Side-chain swaps in a minibinder against a CdiI immunity protein

The target was a CdiI immunity protein domain-containing protein from Alphaproteobacteria, or possibly one domain of it: MSDRYTDTPFLRFVDAYVLRAIGHLDTATAAYCDAMVPQLRQSFATAEGGWVEIVERQMKFPPELPGQIRKIWEDGKARFAEGHGEAPDPVQFAMIFVDRNFGRN

The starting design was this 79-residue minibinder: SNEALLKFLSKGDMESARNGSIRFLAIAIREKYGLPDTPENIRKTLEEAEAKISKMTDEEVLEYLRKAMVARVKKLAKQ

At one part of the site, binder helix 1 and the residues just after it lay against target D7 through F10, L40, S43 and F44. Binder helix 4 covered target Q58 through I72, along with F97, N101 and F102, and helix 2 approached the target's C-terminus. Every effect described here rests on how a model rated a predicted interface, so structures and outcomes alike were computed, not measured.

Each mutant was made from the best design so far, the incumbent, and compared with it. The first was L65H in binder helix 4, where the leucine had rested against target F102. It was predicted to be very harmful. The model could not place this mutant reliably. Perhaps the starting design could not spare a nonpolar contact there, though that inference applied only to this background.

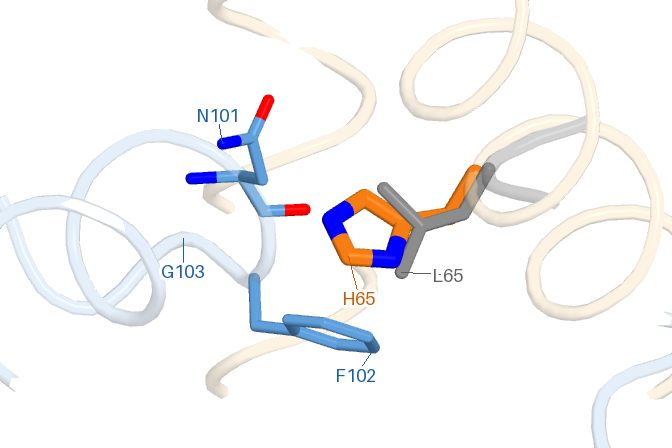
L65H overlaid on the incumbent's pose, with the old side chain gray, the new one orange, and target N101, F102 and G103 blue. The close-ups each come from a single predicted structure, whose polar contacts are dashed; the description keeps to bonds found in a majority of the models.

V73N, farther along helix 4, replaced a valine that touched the target's L65 and F97. This mutant was predicted to bind far more weakly, and no dependable complex emerged. An amide between two hydrophobic side chains would probably give up water without finding hydrogen-bond partners.

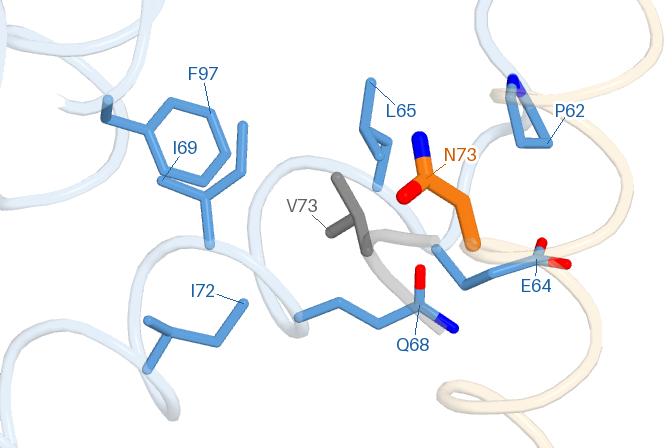
V73N overlaid on the incumbent's pose, near target L65, Q68, I72 and F97.

In binder helix 2, N19Y changed an asparagine that only grazed target G103. The swap was expected to hurt badly and left the binding geometry uncertain. So slight a contact hardly explained that, although the ring may have lacked room beside the target's tail.

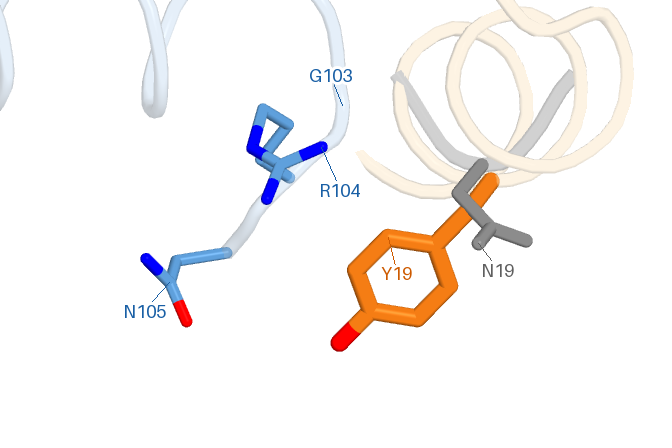
N19Y on the incumbent's pose, beside target G103, R104 and N105.

S10R altered a binder loop serine that hydrogen-bonded to the backbone of target D7 and leaned on P9. A large drop in affinity was predicted, with no convincing placement of the binder. A long arginine probably could not reproduce the close backbone bond made by a small hydroxyl.

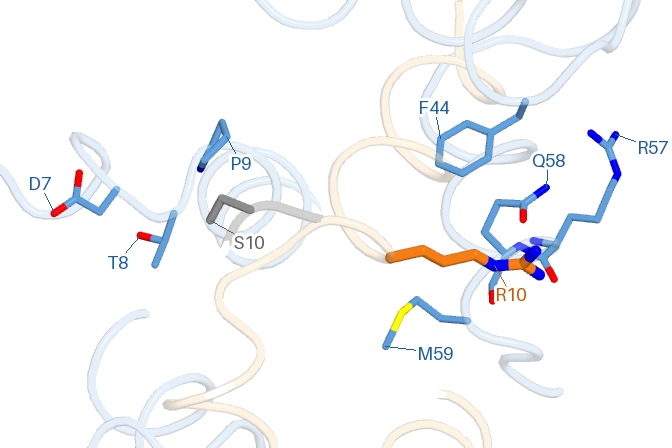
S10R on the incumbent's pose, with target D7, P9, F44 and Q58.

M69H swapped the helix 4 methionine that sat against target F61, N101 and F102. It was expected to reduce affinity sharply. The model settled on no clear arrangement, and the likely problem was a polar imidazole in a largely aromatic patch.

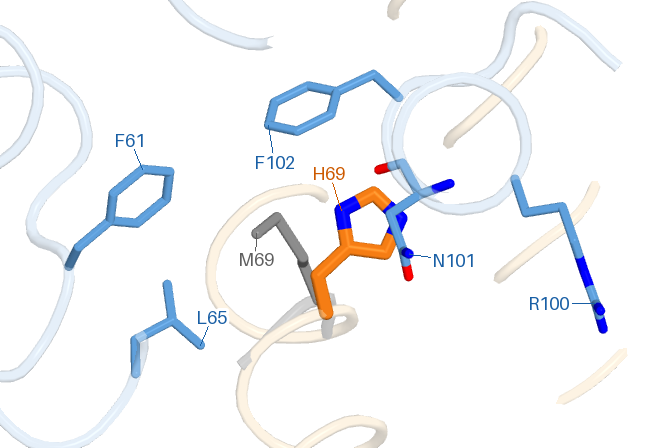
M69H superimposed on the incumbent's pose, among target F61, N101 and F102.

Back in the binder loop, L9I exchanged a leucine touching target F10 for its isomer. The swap was predicted to be strongly harmful, and the complex was poorly defined. Isoleucine is similarly hydrophobic but branches nearer the backbone, so shape or loop conformation probably mattered.

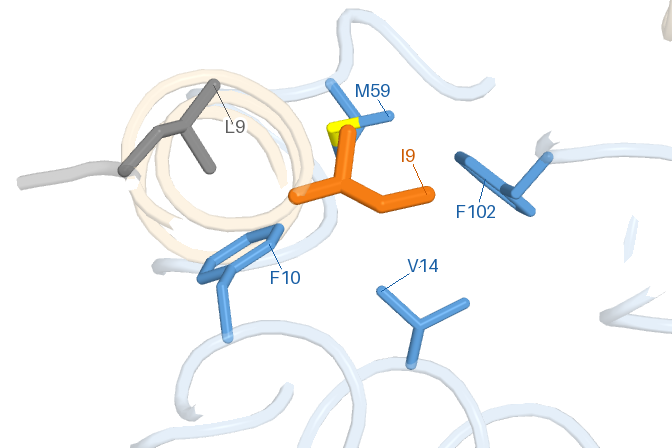
L9I on the incumbent's pose, with target F10, V14, M59 and F102.

R66Q replaced a helix 4 arginine that hydrogen-bonded to the backbone of target Q58 and lay along M59 and K60, its positive charge close to the lysine's. The mutant was predicted to bind much more tightly and became the incumbent. Glutamine kept the backbone bond and the packing, so relief of charge repulsion was the likely reason. The gain came even though binder E63 lost its salt bridge to target K60.

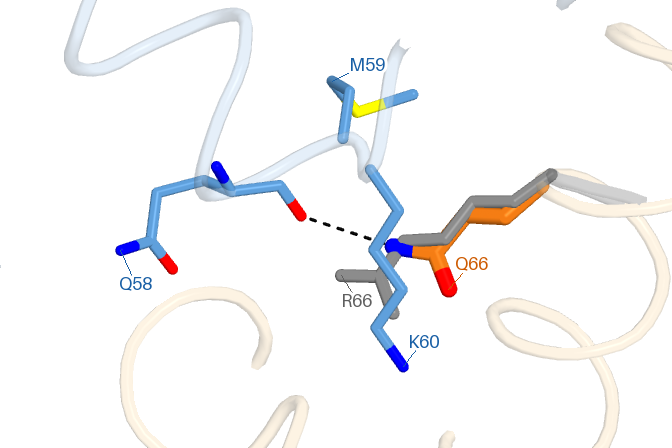
R66Q with target Q58, M59 and K60.

With Q66 in place, N19K changed an asparagine that now lay against target G103 and hydrogen-bonded to its backbone. The swap was predicted to be harmless but no real help, so N19 stayed. Lysine only brushed G103. Elsewhere, binder G20 gained a backbone hydrogen bond with target G103, binder R72 bonded to target N101, and binder M69 traded contact with target N101 for M59. These shifts may have offset the lost bond, with flexible lysine fitting where tyrosine had not.

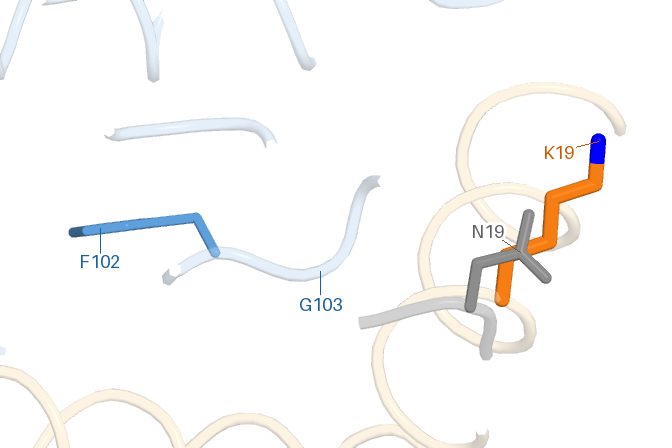
N19K beside target F102 and G103.

L9W put tryptophan in place of the loop leucine that contacted target F10. Much weaker binding was predicted. The indole reached target F10, F44, Q58 and M59, and binder F8 picked up contacts with target F13, Q39 and the F10 backbone. However, binder A4 and L5 both came off target F44, and L5 also left F10. The big ring seemed to have won its contacts by displacing helix 1.

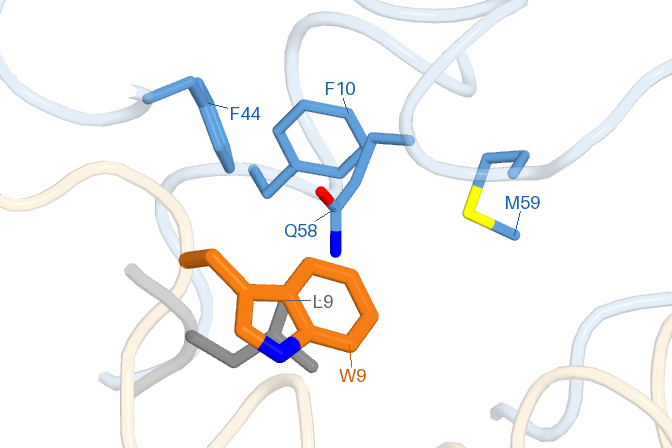
L9W among target F10, F44, Q58 and M59.

D13A removed a helix 2 carboxylate that sat against target T8 and F10 and hydrogen-bonded to the backbone of F10 and L11. This was expected to hurt severely, and the mutant had no trustworthy docked position. Aspartate is well suited to accepting bonds from exposed backbone NH groups at the start of a helix, and alanine presumably left those groups without a partner.

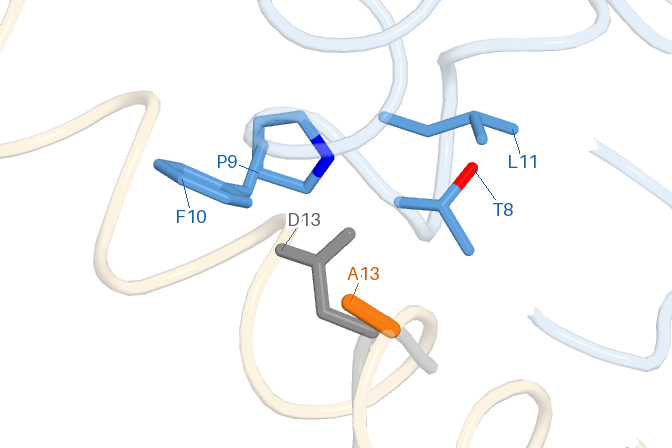
D13A on the incumbent's pose, with target T8, P9, F10 and L11.

G20A added a methyl group to a helix 2 glycine in glancing contact with target N101, F102 and G103. It was predicted to be very harmful. No reliable new contacts could be read, but the lack of a side chain may have been what let the chains approach so closely.

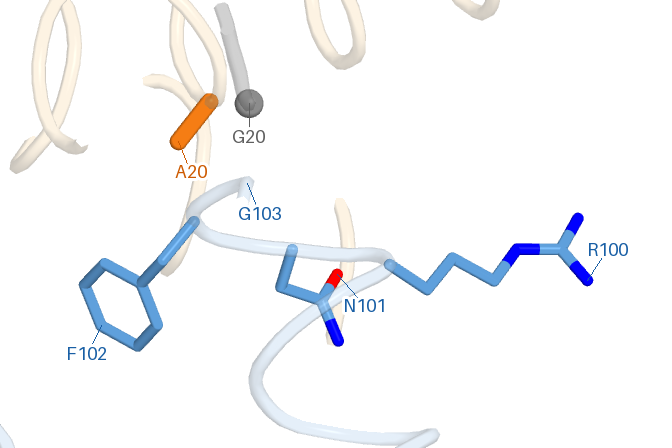
G20A near target R100, N101, F102 and G103.

In helix 1, L5I changed a leucine nestled against target F10, F44 and Q58. The swap was expected to reduce affinity greatly, and the model was unsure where the binder belonged. As at binder position 9, moving the branch point probably spoiled the fit against the aromatic rings.

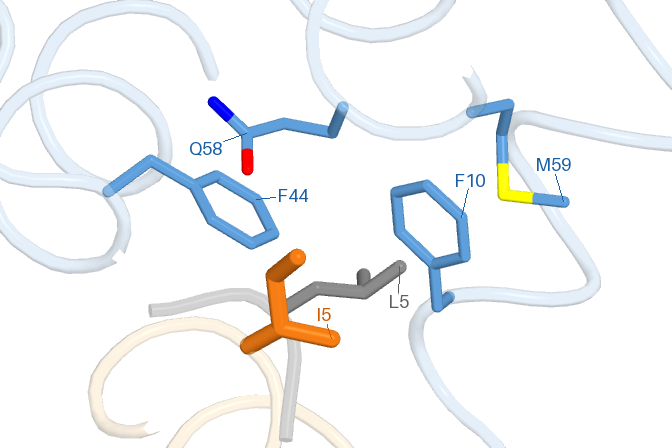
L5I with target F10, F44, Q58 and M59.

Next door, A4W enlarged an alanine that touched target F44. The mutant was predicted to bind far more weakly and yielded no credible complex. Tryptophan was probably too large to let helix 1 sit flush.

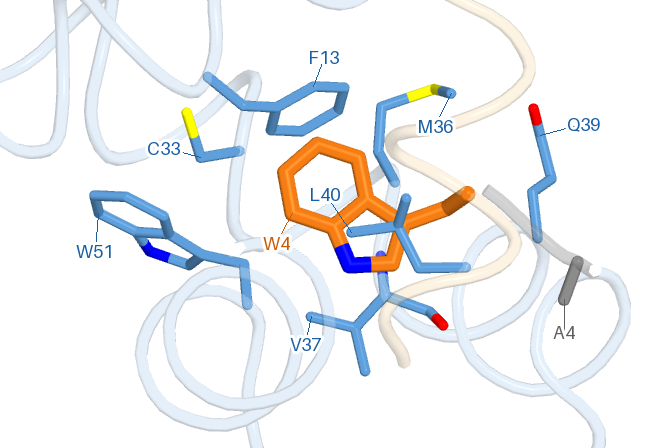
A4W overlaid on the incumbent's pose, near target F13, M36, Q39 and L40.

G20F placed an aromatic ring at the binder glycine that skimmed target N101 through G103. It was expected to hurt a great deal, and the binding mode was unresolved. Together with the alanine result, this suggested that there was little room for any side chain.

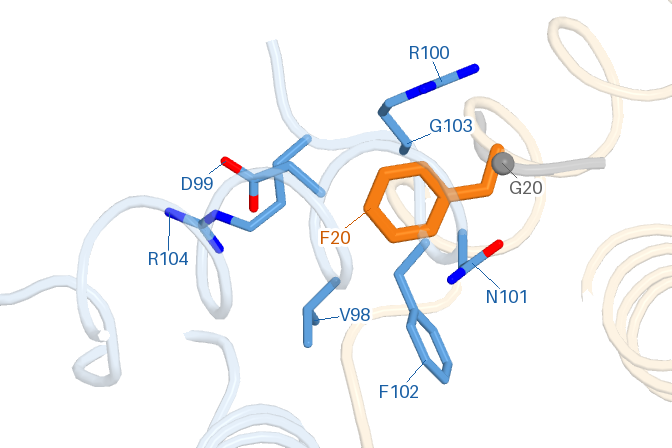
G20F on the incumbent's pose, with target V98 through R104.

M69F returned to the helix 4 methionine lying against target F61, N101 and F102. This swap was predicted to be helpful and was carried forward alongside Q66. Phenylalanine kept those contacts and also reached target F97. Given the earlier histidine result, the patch appeared to favor a hydrophobic ring in particular.

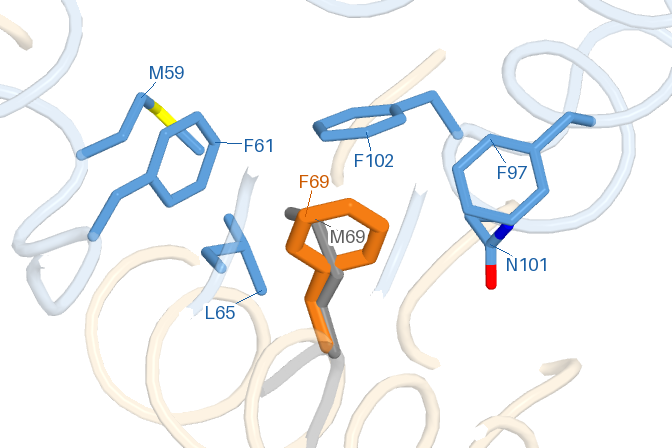
M69F among target F61, F97, N101 and F102.

L65H was then tried on the incumbent carrying Q66 and F69, where the binder's leucine still rested on target F102. This time it was expected to enhance affinity greatly, and the mutant became the incumbent. Histidine stayed against F102 and added a hydrogen bond to the backbone of target N101, while binder R23 gained one to the backbone of target R100. The same swap had been predicted to be very harmful in the starting design. The intervening swaps may have seated helix 4 well enough for histidine to find its partner, but neither was tested alone with H65.

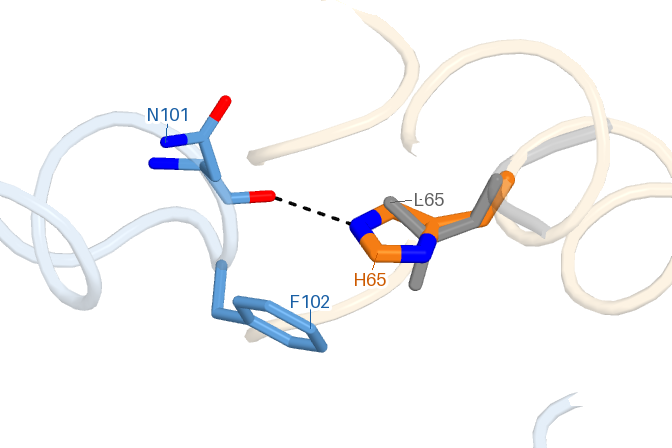
L65H beside target N101 and F102.

Near the end of helix 4, A77L replaced an alanine that touched target Q68 and I72 and made a hydrogen bond through its backbone to target K71. The prediction was for much weaker binding. Leucine contacted Q68, K71 and I72, but the hydrogen bond was gone, possibly because the extra bulk nudged the helix end away.

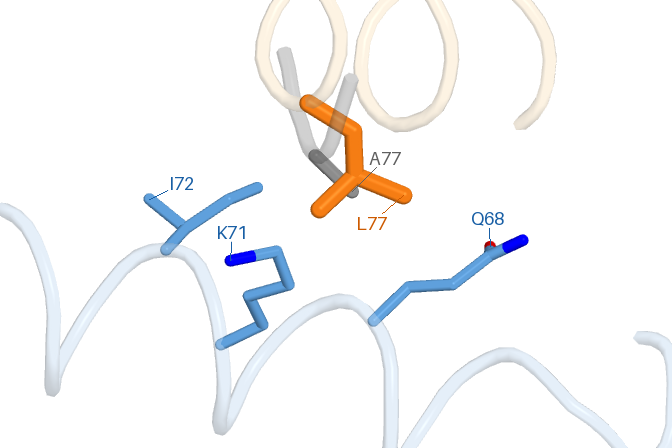
A77L with target Q68, K71 and I72.

D13S put a hydroxyl in place of the binder carboxylate that lay by target T8 and bonded to the backbone of F10 and L11. It was predicted to be highly harmful, with no well-defined complex. Since neither serine nor alanine could stand in, the position probably needed aspartate's reach, charge or paired oxygens.

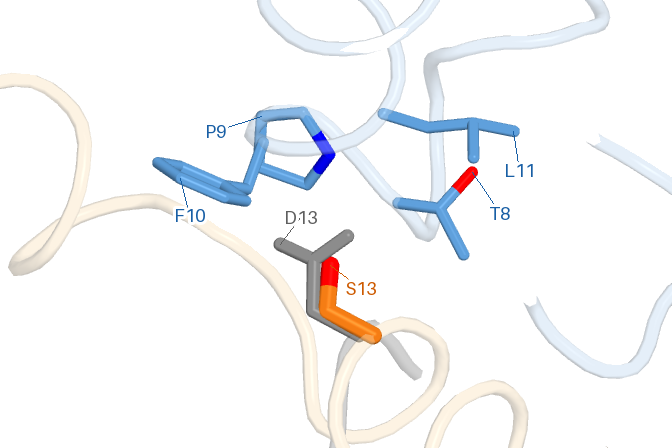
D13S on the incumbent's pose, with target T8 through L11.

I22T changed a helix 2 isoleucine that had no consistent contact with the target. It was expected to leave affinity about the same, and the incumbent was kept. Threonine did not engage the target either, which probably explained the indifference.

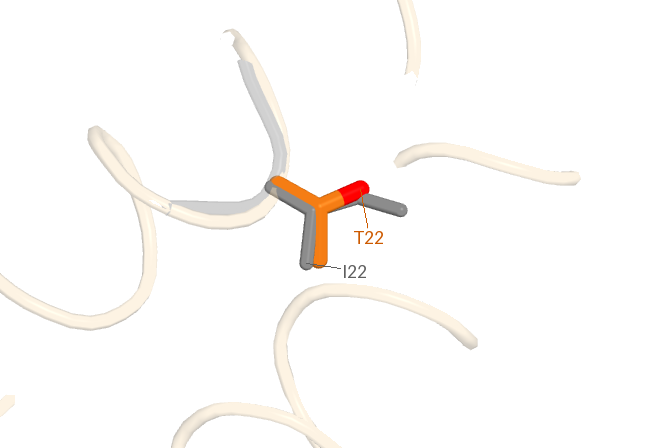
I22T, with no target residue near enough to be drawn.

The best design overall carried L65H, R66Q and M69F and was predicted to bind much more tightly than the start, through a confidently modelled interface: SNEALLKFLSKGDMESARNGSIRFLAIAIREKYGLPDTPENIRKTLEEAEAKISKMTDEEVLEYHQKAFVARVKKLAKQ

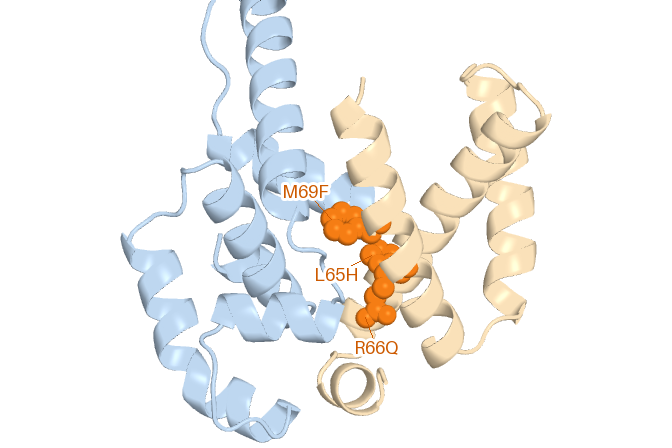
The whole final complex, with the target pale blue, the binder pale orange, and binder H65, Q66 and F69 as orange spheres.

For this target, the predictions favored a close hydrophobic fit around F10 and F44, supplied by a small residue at binder position 4, leucines at 5 and 9, and F8, which was never varied. Beside that patch, they favored binder S10 and D13, short polar side chains that bonded to the target's backbone. Facing the target's tail, glycine was preferred at binder position 20, while position 19 accepted asparagine or lysine.

Along binder helix 4, the predictions favored a neutral hydrogen-bonding residue at 66 next to target K60, phenylalanine at 69 in the aromatic patch, nonpolar valine at 73 and a small alanine at 77. Histidine at 65 was favored with Q66 and F69 present, but not in the starting design. They argued against isoleucine at 5 or 9, extra bulk at 4, 9, 10, 20 or 77, tyrosine at 19, polar residues at 69 or 73, loss of the carboxylate at 13, and a positive charge beside target K60.